Reading an Antibody Interface, One Swap at a Time

The target is a DUF1902 domain-containing protein from the Cyanobacteriota/Melainabacteria group.

Target sequence: MTLNDPRKIYTHATNASSNETGAVLHVRYKGTSRDIALDILEVESGTADDEIKRAVAAFLDTSLDDLKLLVIERHENGNLTMRPPAVFG

Starting antibody Fv, heavy chain (H:) and light chain (L:), each numbered sequentially from its first residue: VH: EVKLLESGPGLVQPSQTLSLTCTVSGFPLTYYPVSWVRQPPGKGLEWIAAIKNTGRKLYNSALKSRLSINRDTSKSQVFLKMNSLQTEDTAIYFCTRDKGGPPPAYWGPGTMVTVSS VL: DIQMTQSPPSLSASLGDKVTITCQASQDISDELAWYQQKPGKAPRQLIRYASTLQLGTPSRFSGSGSGRDFSFSISNVASEDIASYYCLQDDSLYTFGAGTKLEIK

Co-folded model of the target and the binder:
């Protein structure tokens, strides 16, 4: 099992029989998408972008430099999206 | 509750191999890295090795030739081996859940290892 | 490997003083530096991350600054509970602690 599998979802397994309703970060990076619960990253929706990127870099075991250009969108439901910036102008 | 607990032999002789175990609870090893740090009596902290949540292994360059770090994720255990022990390896050995987000890093209470004839 | 030069090795201060500890990295580490407090017989506690960001529960009289290669840690209004050893830690490439600074109250 790898952390780069498409549609990989990372949540705490302490209550595997229940639906988790906690906020997640959708990460779109190098052609893959992952959902990581914010509590695994030990961050909140209001956490600064730079700190969220550091948490993601540590979790994915990748360089922070790889993530510096990504943008973070905050959604009304508390979810976040980390993705490449929009292009074409 | 996040907890880490070191166990080891206490007293070992020079030239022997040190084997330490860190037993963790409250988090899966597949989500959080674990490090080993040592502190000789009356001296400072020295980072030794880490195993990342991905399984990638990192070693202090000065000690690397004598070190091996491994884990068993199903048993929530991290293992450190250090061969060719000398008296200078006498220290308290800590395991830690690495630097991270808003909560502070978690440390075990440490285990004393004395290298003496 | 990155070397960390921490100074001074010891400090003696009076209650209410401001003290400052420095760390210098052997190469640019951006802001990838933390400060730890260790009281005798205890495991270390992280006080500051990313050079200047206080961890939750760290009193505001503690502060950190710097980036690149030169970093400072200060305690304003030193109190008796601040008697401890203090260490910087770089985590830009592997992990390296500074040699530590022992703070005593005179």
């Amino acid at each position: 099992m790898t952390l780069n599998d498409p549609r990989k979802i990372y949540t705490h397994a302490t209550n595997a029989s229940s639906n988790e309703t906690g906020a997640v970060l959708h990460v779109r990076y190098k052609g893959t998408s992952r959902d990581i619960a914010l509590d695994i990253l030990e961050v909140e929706s209001g956490t600064a972008d730079d700190e969220i990127k550091r948490a993601v870099a540590a979790f994915l075991d990748t360089s922070l430099d790889d993530l510096k250009l990504l943008v973070i969108e905050r959604h009304e439901n508390g979810n976040l999206t980390m993705r490449p910036p929009a292009v074409f102008g | 509750e996040v907890k880490l607990l070191e166990s080891g032999p206490g007293l070992v002789q020079p030239s022997q191999t040190l084997s330490l175990t860190c037993t963790v609870s409250g988090f899966p090893l597949t989500y959080y890295p674990v490090s080993w740090v040592r502190q000789p009596p009356g001296k400072g902290l020295e980072w030794i090795a880490a195993i990342k949540n991905t399984g990638r292994k990192l070693y202090n360059s000065a000690l690397k030739s004598r070190l091996s770090i491994n884990r068993d994720t199903s048993k929530s255990q991290v293992f450190l081996k250090m061969n060719s022990l000398q008296t200078e390896d006498t220290a308290i050995y800590f395991c830690t859940r690495d630097k991270g987000g808003p909560p502070p890093a978690y440390w075990g209470p440490g285990t004393m290892v004395t290298v003496s004839s | 490997d990155i070397q960390m030069t921490q100074s001074p090795p010891s400090l003696s201060a009076s209650l209410g003083d401001k003290v400052t500890i420095t760390c210098q990295a052997s190469q640019d580490i951006s802001d990838e530096l933390a400060w730890y407090q260790q009281k005798p017989g205890k495991a270390p506690r992280q006080l500051i991350r990313y050079a200047s960001t206080l961890q939750l529960g760290t009193p505001s009289r503690f502060s950190g600054s710097g980036s690149g290669r030169d970093f400072s840690f200060s305690i304003s209004n030193v109190a008796s509970e601040d008697i401890a050893s203090y260490y910087c830690l770089q985590d830009d490439s592997l992990y390296t602690f500074g040699a530590g600074t022992k703070l005593e109250i005179k």

Every structure and outcome here is computed by a structure prediction model, and none has been tested in the laboratory.

Trial 1. What's L:Y50->S likely to do to binding?

Result: Likely nothing. L:Y50 sits in CDR-L2, where its ring rests against the target's E51 and R54. The serine gives up that contact surface but forms a hydrogen bond to the target's E51. One polar contact may roughly make up for the lost ring. The parent sequence stays as it was.

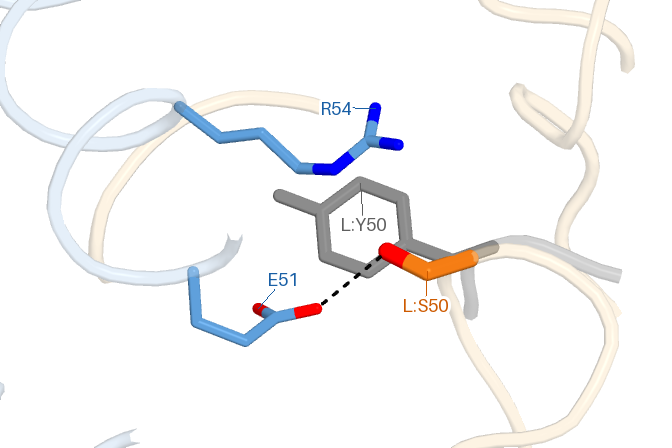
L:Y50->S, with the old side chain in gray, the new one in orange and the target's E51 and R54 in blue. The close-ups each come from a single predicted structure, whose polar contacts are dashed; the text counts only contacts that most of the models share.

Trial 2. Sort H:R56->T + H:R97->P + L:E32->M into one of three bins: stronger binder, weaker binder, or no change.

Result: Weaker binder, by a wide predicted margin. In the parent sequence each of these residues makes a salt bridge: H:R56 (CDR-H2) with the target's D61, H:R97 (CDR-H3) with its E42, and L:E32 (CDR-L1) with its R54. None of the replacements carries a charge, so all three pairings are probably lost. The model finds no reliable placement for the variant, and the swaps can't be ranked against each other. The parent sequence stands.

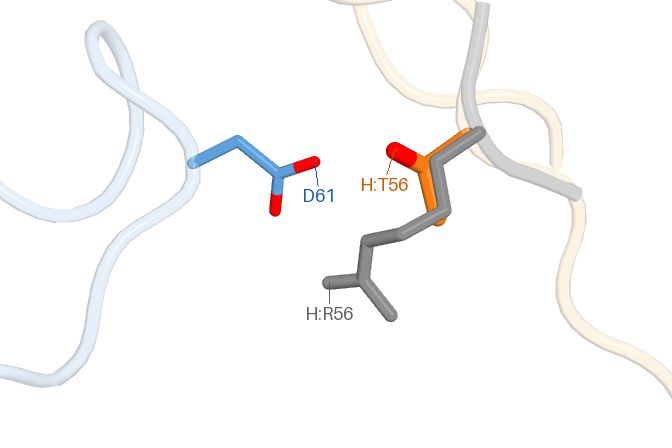
H:R56->T, laid onto the parent's pose, near the target's D61.

Trial 3. In a hypothetical where the parent sequence acquires H:Y32->E + H:N53->R + L:D31->E, which direction would binding move?

Result: Downward, most likely, and a long way. H:Y32 (CDR-H1) and H:N53 (CDR-H2) use their side chains to hydrogen-bond the target's backbone, at I40 and F59 respectively. L:D31 (CDR-L1) makes a salt bridge with the target's R54. L:D31->E keeps its charge, but H:Y32->E puts a negative group close to the target's acidic E42, a plausible source of repulsion. With no dependable pose, the blame can't be divided. The parent sequence is kept.

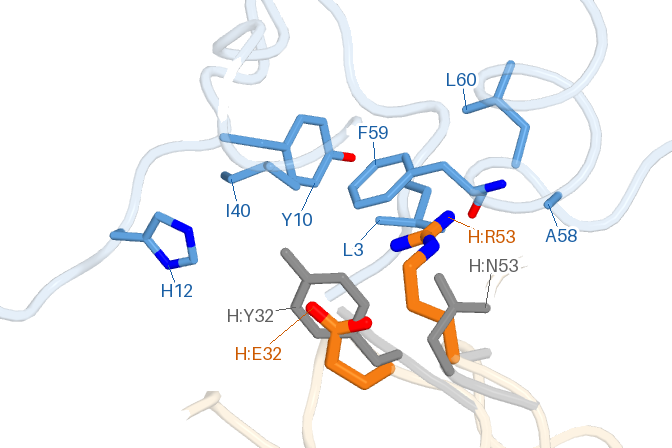
H:N53->R and H:Y32->E, laid onto the parent's pose, with target residues including I40, A58 and F59.

Trial 4. What's H:Y31->E + H:T54->I + H:R97->E likely to do to binding?

Result: Likely diminish it, severely. H:Y31 (CDR-H1) lies against the target's Y10, T11, I40 and F59 and hydrogen-bonds to the backbone of T11. H:T54 (CDR-H2) hydrogen-bonds to the target's D61, and H:R97 pairs with its E42. Glutamate at H:97 would set like charge against like, and isoleucine can't replace threonine's side-chain hydrogen bond. That fits the predicted loss, though the three swaps remain tangled together and the pose is unreliable. The parent sequence is unchanged.

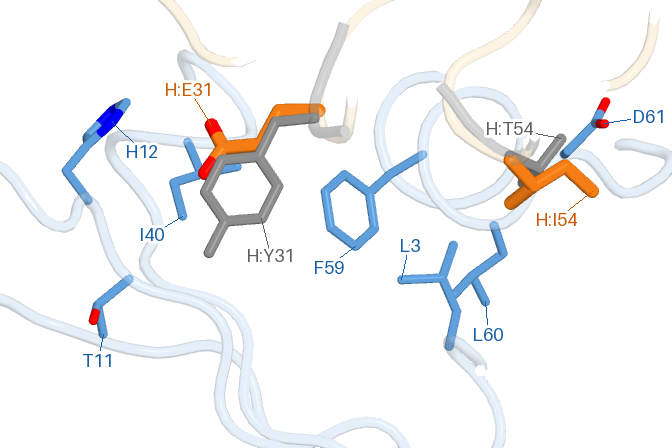
H:Y31->E and H:T54->I, laid onto the parent's pose, with target residues including T11, I40, F59 and D61.

Trial 5. Sort H:Y32->R + H:N53->P into one of the same three bins.

Result: Weaker binder, a plain predicted loss. The arginine does well on paper: it hydrogen-bonds to the backbone of the target's I40 and L41 and makes a salt bridge with E42. The proline keeps only a glancing contact with the target's A58 and F59, because its side chain can't hydrogen-bond as asparagine's does. The whole pose also shifts. H:K52 gains a salt bridge with the target's D61, while H:Y31 loses its contact with Y10 and its hydrogen bond at T11. New charge pairs evidently don't guarantee a gain. The parent sequence stays.

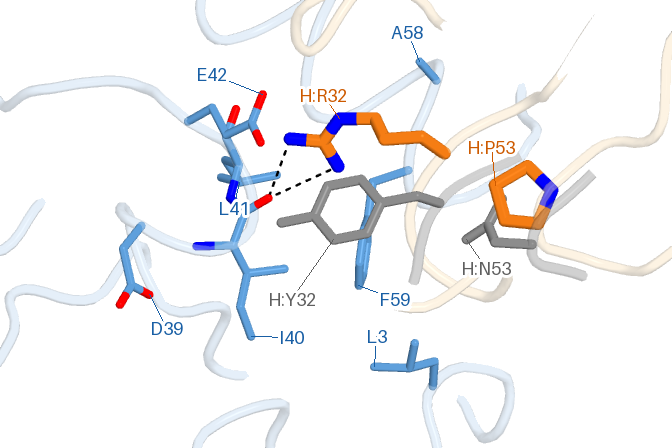
H:Y32->R and H:N53->P, with target residues including I40, L41, E42, A58 and F59.

Trial 6. Suppose the parent sequence acquires H:R97->Y + L:D31->Q. Which direction would binding move?

Result: Downward, most likely, by a clear step. Two salt bridges are at stake: H:R97 with the target's E42, and L:D31 with its R54. Tyrosine and glutamine are polar but uncharged, so neither can restore a charge pair, which probably matters here. The new pose is too uncertain to show what they do instead. The parent sequence carries on.

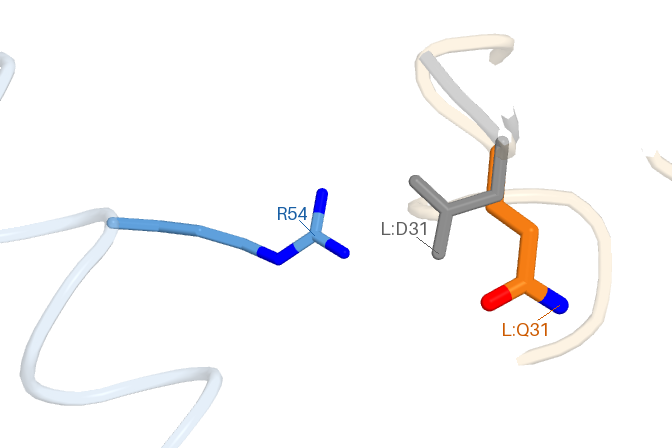
L:D31->Q, laid onto the parent's pose, near the target's R54.

Trial 7. What's H:N53->W likely to do to binding?

Result: Likely diminish it, by a lot. This swap stands alone, so the predicted loss belongs to it. H:N53 is a small polar residue whose side chain hydrogen-bonds to the backbone of the target's F59. Tryptophan is far bulkier and probably doesn't fit in the same space, and the model no longer commits to a pose. The parent sequence holds.

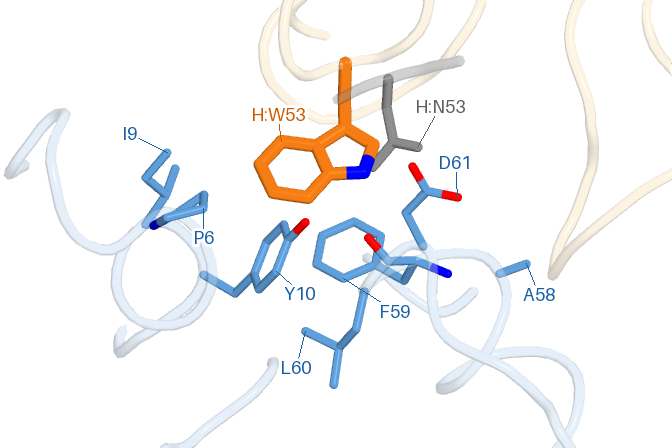
H:N53->W, with target residues including Y10, A58, F59 and D61.

Trial 8. Stronger binder, weaker binder, or no change: where does H:Y31->M + L:Y50->F belong?

Result: Weaker binder, with a large predicted drop. Methionine is greasy but has neither the aromatic ring nor the hydroxyl that H:Y31 brings to the target's Y10, T11, I40 and F59. Phenylalanine keeps the ring of L:Y50 and loses only its hydroxyl. The change at H:31 looks the more drastic, but without a trustworthy pose or single-swap tests that is only a suspicion. The parent sequence remains.

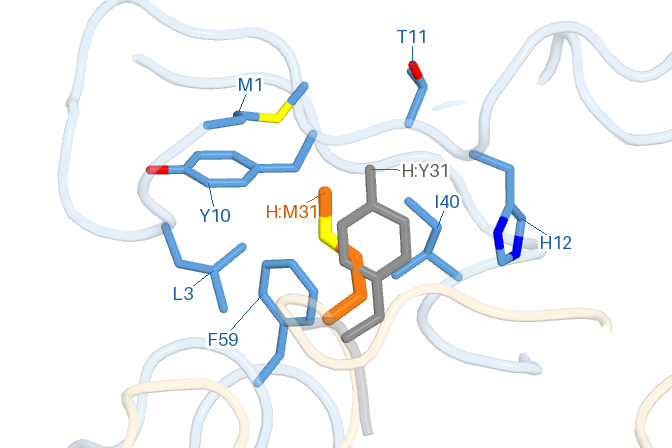
H:Y31->M, with target residues including Y10, T11, I40 and F59.

Trial 9. If the parent sequence takes on H:N53->D + H:T54->R + H:R97->K, which way would binding move?

Result: Downward, most likely, and steeply. H:R97->K keeps the positive charge facing the target's E42, and H:T54->R puts a positive charge near its D61, so simple charge matching would not forecast this. H:N53->D adds a negative charge beside that same D61, which may hurt. No clear pose emerges, so the cause stays open. The parent sequence is retained.

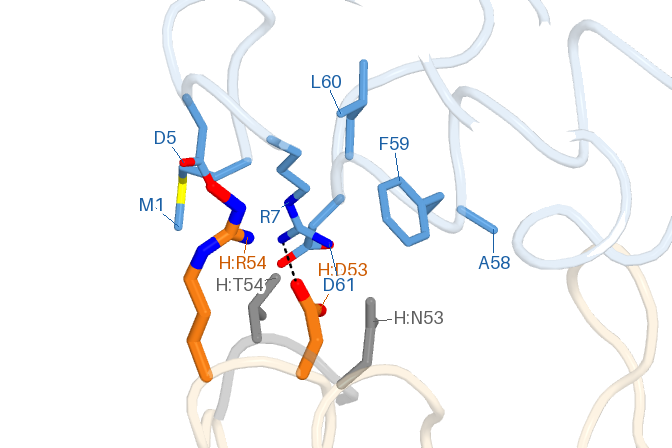
H:T54->R and H:N53->D, with target residues including A58, F59 and D61.

Trial 10. What's L:D91->S likely to do to binding?

Result: Likely enhance it, a plain predicted gain. L:D91 is in CDR-L3 and has no steady contact with the target, and neither does the serine that replaces it. The swap removes a negative charge, but the contacts don't explain why that helps. L:D91->S joins the parent sequence.

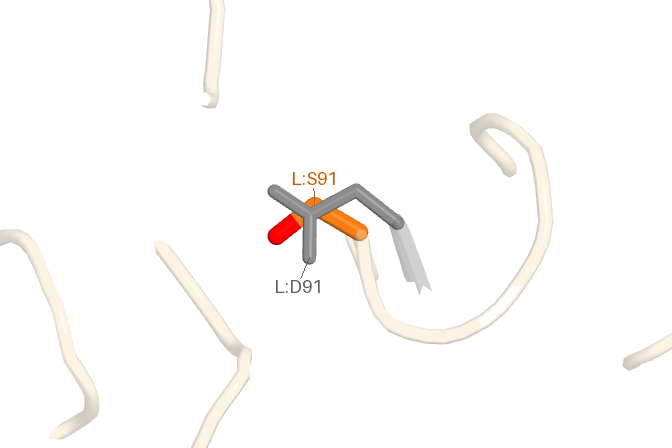
L:D91->S, with no target residue close enough to be drawn.

Trial 11. Sort H:Y31->Q + H:G100->A: stronger binder, weaker binder, or no change?

Result: Weaker binder, a plain predicted loss. Glutamine still touches the target's I40 and F59 but loses Y10 and the hydrogen bond to the backbone of T11. In CDR-H3, the alanine keeps the loop's backbone hydrogen bond to the target's E42 and adds contact with L41 and A55. The missing aromatic ring at H:31 is a reasonable suspect, though H:G100->A can't be cleared. The parent sequence, with L:S91, stays.

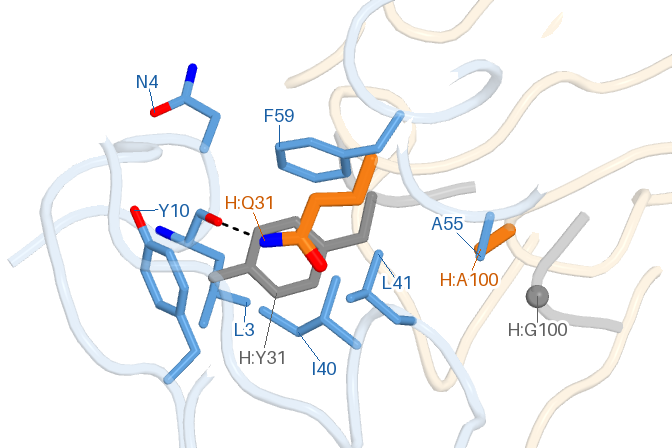
H:Y31->Q and H:G100->A, with target residues including Y10, I40, L41, A55 and F59.

Trial 12. In a hypothetical where the parent sequence acquires H:Y32->K + H:P33->A, which direction would binding move?

Result: Upward, most likely, by a clear step. The lysine keeps the hydrogen bond to the backbone of the target's I40 and adds a salt bridge with E42, opposite charges meeting. H:P33 has no steady target contact before or after its swap. Elsewhere, the backbone of H:G100 bonds to that of the target's A55, while L:R49 loses its salt bridge with E51. The lysine's new partner may explain the gain, but H:P33->A could contribute. Both swaps enter the parent sequence.

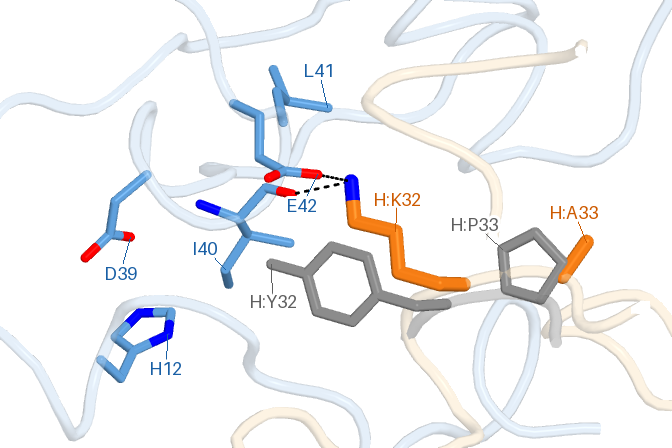
H:Y32->K and H:P33->A, with target residues including I40, L41 and E42.

Trial 13. What's L:E32->Y + L:T53->I likely to do to binding?

Result: Likely diminish it, plainly. L:E32 makes a salt bridge with the target's R54; the tyrosine only grazes R54 and L64. At L:53 in CDR-L2, both threonine and isoleucine make slight contact with the target's E51. The H:G100 backbone bond to E42 also disappears. Losing the charge pair at L:32 is the likelier cause, though the swaps weren't separated. The parent sequence is unaltered.

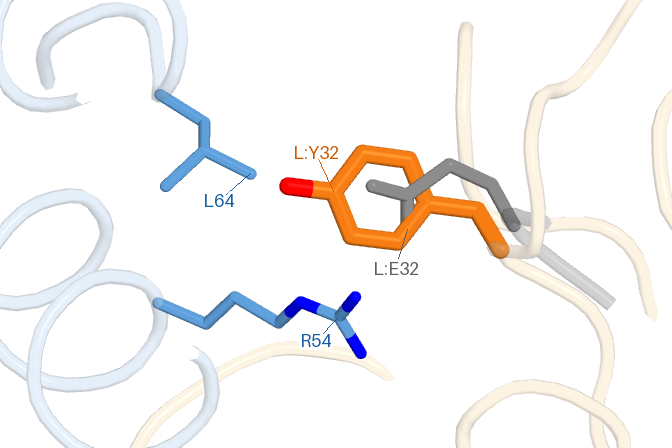
L:E32->Y, with the target's R54 and L64.

Trial 14. Which bin suits H:P28->Q + H:P102->I + H:P104->I: stronger binder, weaker binder, or no change?

Result: Stronger binder, a plain predicted gain. None of the three new side chains has a steady target contact, and of the prolines only H:P102 touched the target, lightly, at A58. Elsewhere, L:R49 regains its salt bridge with the target's E51, while H:G100 loses its bond to A55 and H:Y106 its hydrogen bond to E42. This mixed ledger doesn't explain the gain, and no single swap can claim it. All three join the parent sequence.

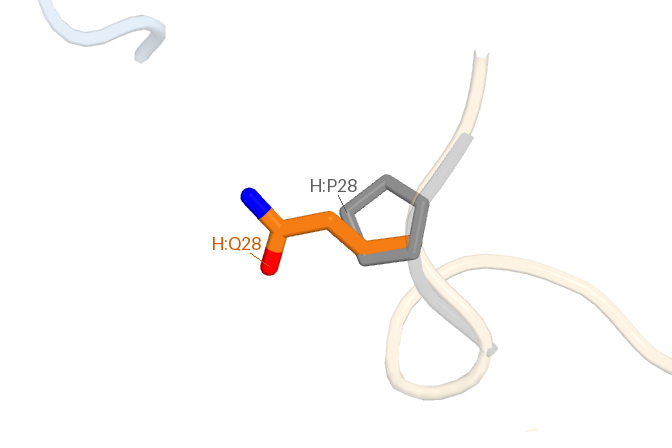
H:P28->Q, with no target residue close enough to be drawn.

Trial 15. Say the parent sequence acquires H:Y31->H + H:K32->Y. Which direction would binding move?

Result: Probably nowhere; it stays flat. The histidine still rests on the target's I40 and F59. The restored tyrosine gives up the salt bridge with E42 but keeps the hydrogen bond to the backbone of I40, and H:Y106 gains a hydrogen bond to E42. That new bond may offset the lost charge pair. The parent sequence keeps H:Y31 and H:K32.

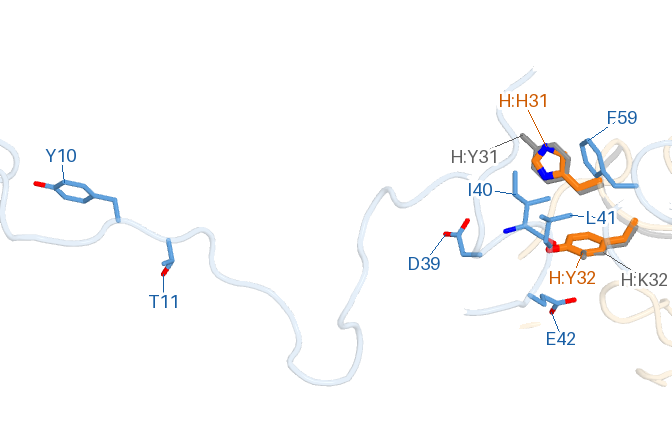
H:Y31->H and H:K32->Y, with target residues including I40, E42 and F59.

Trial 16. What's H:Y31->H, on its own, likely to do to binding?

Result: Likely nothing. The histidine keeps its contact with the target's I40 but loses the one with F59. It is smaller than tyrosine yet still aromatic, which may be why it is tolerated. The parent sequence stays put.

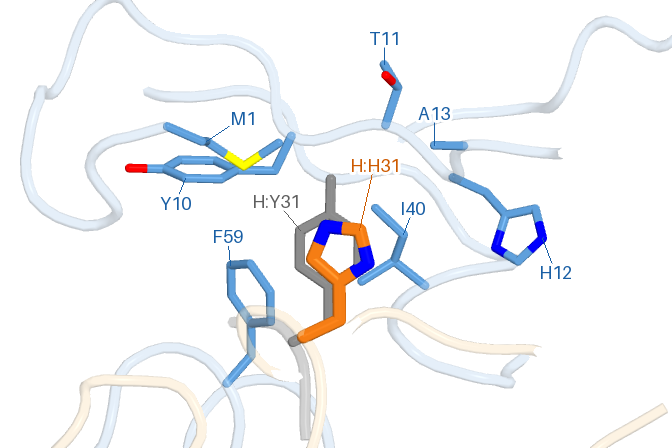
H:Y31->H, with target residues including Y10, T11, I40 and F59.

Trial 17. Sort H:D98->H + H:G100->I into a bin: stronger, weaker, or no change.

Result: Weaker binder, by a large predicted margin. Yet the isoleucine gains contact with the target's A55 and F59, the backbone bond to E42 survives, and H:K52 gains a salt bridge with D61. H:D98 only brushed E42, and the histidine doesn't reach the target. The contacts don't account for the loss; isoleucine's bulk where glycine sat is one possibility. The parent sequence is unchanged.

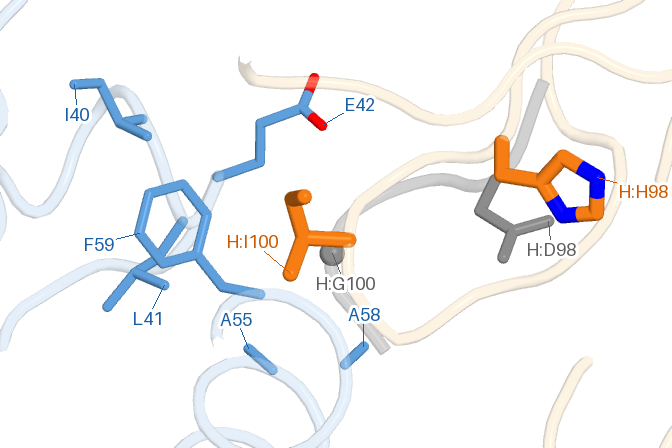
H:G100->I and H:D98->H, with target residues including E42, A55, A58 and F59.

The overall best is therefore the parent sequence as trial 14 left it, carrying L:D91->S, H:Y32->K, H:P33->A, H:P28->Q, H:P102->I and H:P104->I. It is predicted to bind far better than the start.

Final sequence: VH: EVKLLESGPGLVQPSQTLSLTCTVSGFQLTYKAVSWVRQPPGKGLEWIAAIKNTGRKLYNSALKSRLSINRDTSKSQVFLKMNSLQTEDTAIYFCTRDKGGIPIAYWGPGTMVTVSS VL: DIQMTQSPPSLSASLGDKVTITCQASQDISDELAWYQQKPGKAPRQLIRYASTLQLGTPSRFSGSGSGRDFSFSISNVASEDIASYYCLQSDSLYTFGAGTKLEIK

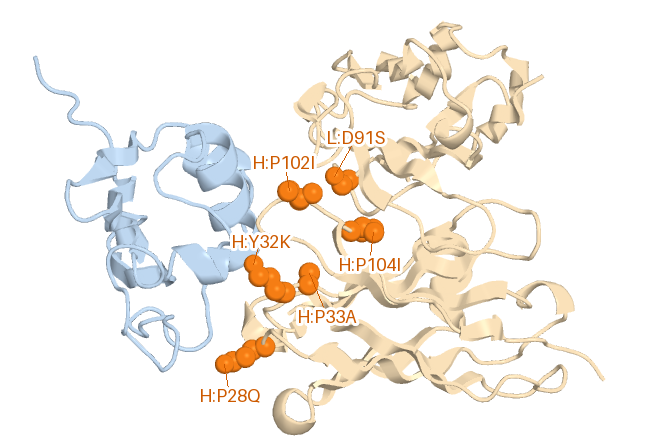
The whole final complex, with the target in pale blue, the binder in pale orange and the side chains that differ from the start as orange spheres.

What does this target want from a binder? The predictions favor matching its charges. Its acidic E42, E51 and D61 face H:R97 and H:K32, L:R49, and H:R56 respectively, while its basic R54 faces L:D31 and L:E32. Swaps that removed these charges came only in losing combinations, with one exception: H:K32 could return to tyrosine alongside H:Y31->H at no predicted cost. Charge alone isn't enough, since H:R97->K and L:D31->E also appeared in losing sets.

At H:53, keep asparagine: tryptophan alone was costly, and arginine, proline and aspartate all sat in losing combinations. At H:31, an aromatic side chain suits the target's I40 and F59; histidine passes, while glutamine, methionine and glutamate came only with losses. At H:32, lysine or tyrosine serves, and glutamate is best avoided. H:T54 is worth keeping for its bond to D61, and glycine at H:100 looks prudent, though neither was tested alone. L:50 is more forgiving, since serine matched tyrosine.

Finally, look beyond the contacts. Swaps at L:91, and together at H:28, H:102 and H:104, brought predicted gains that the interface doesn't explain.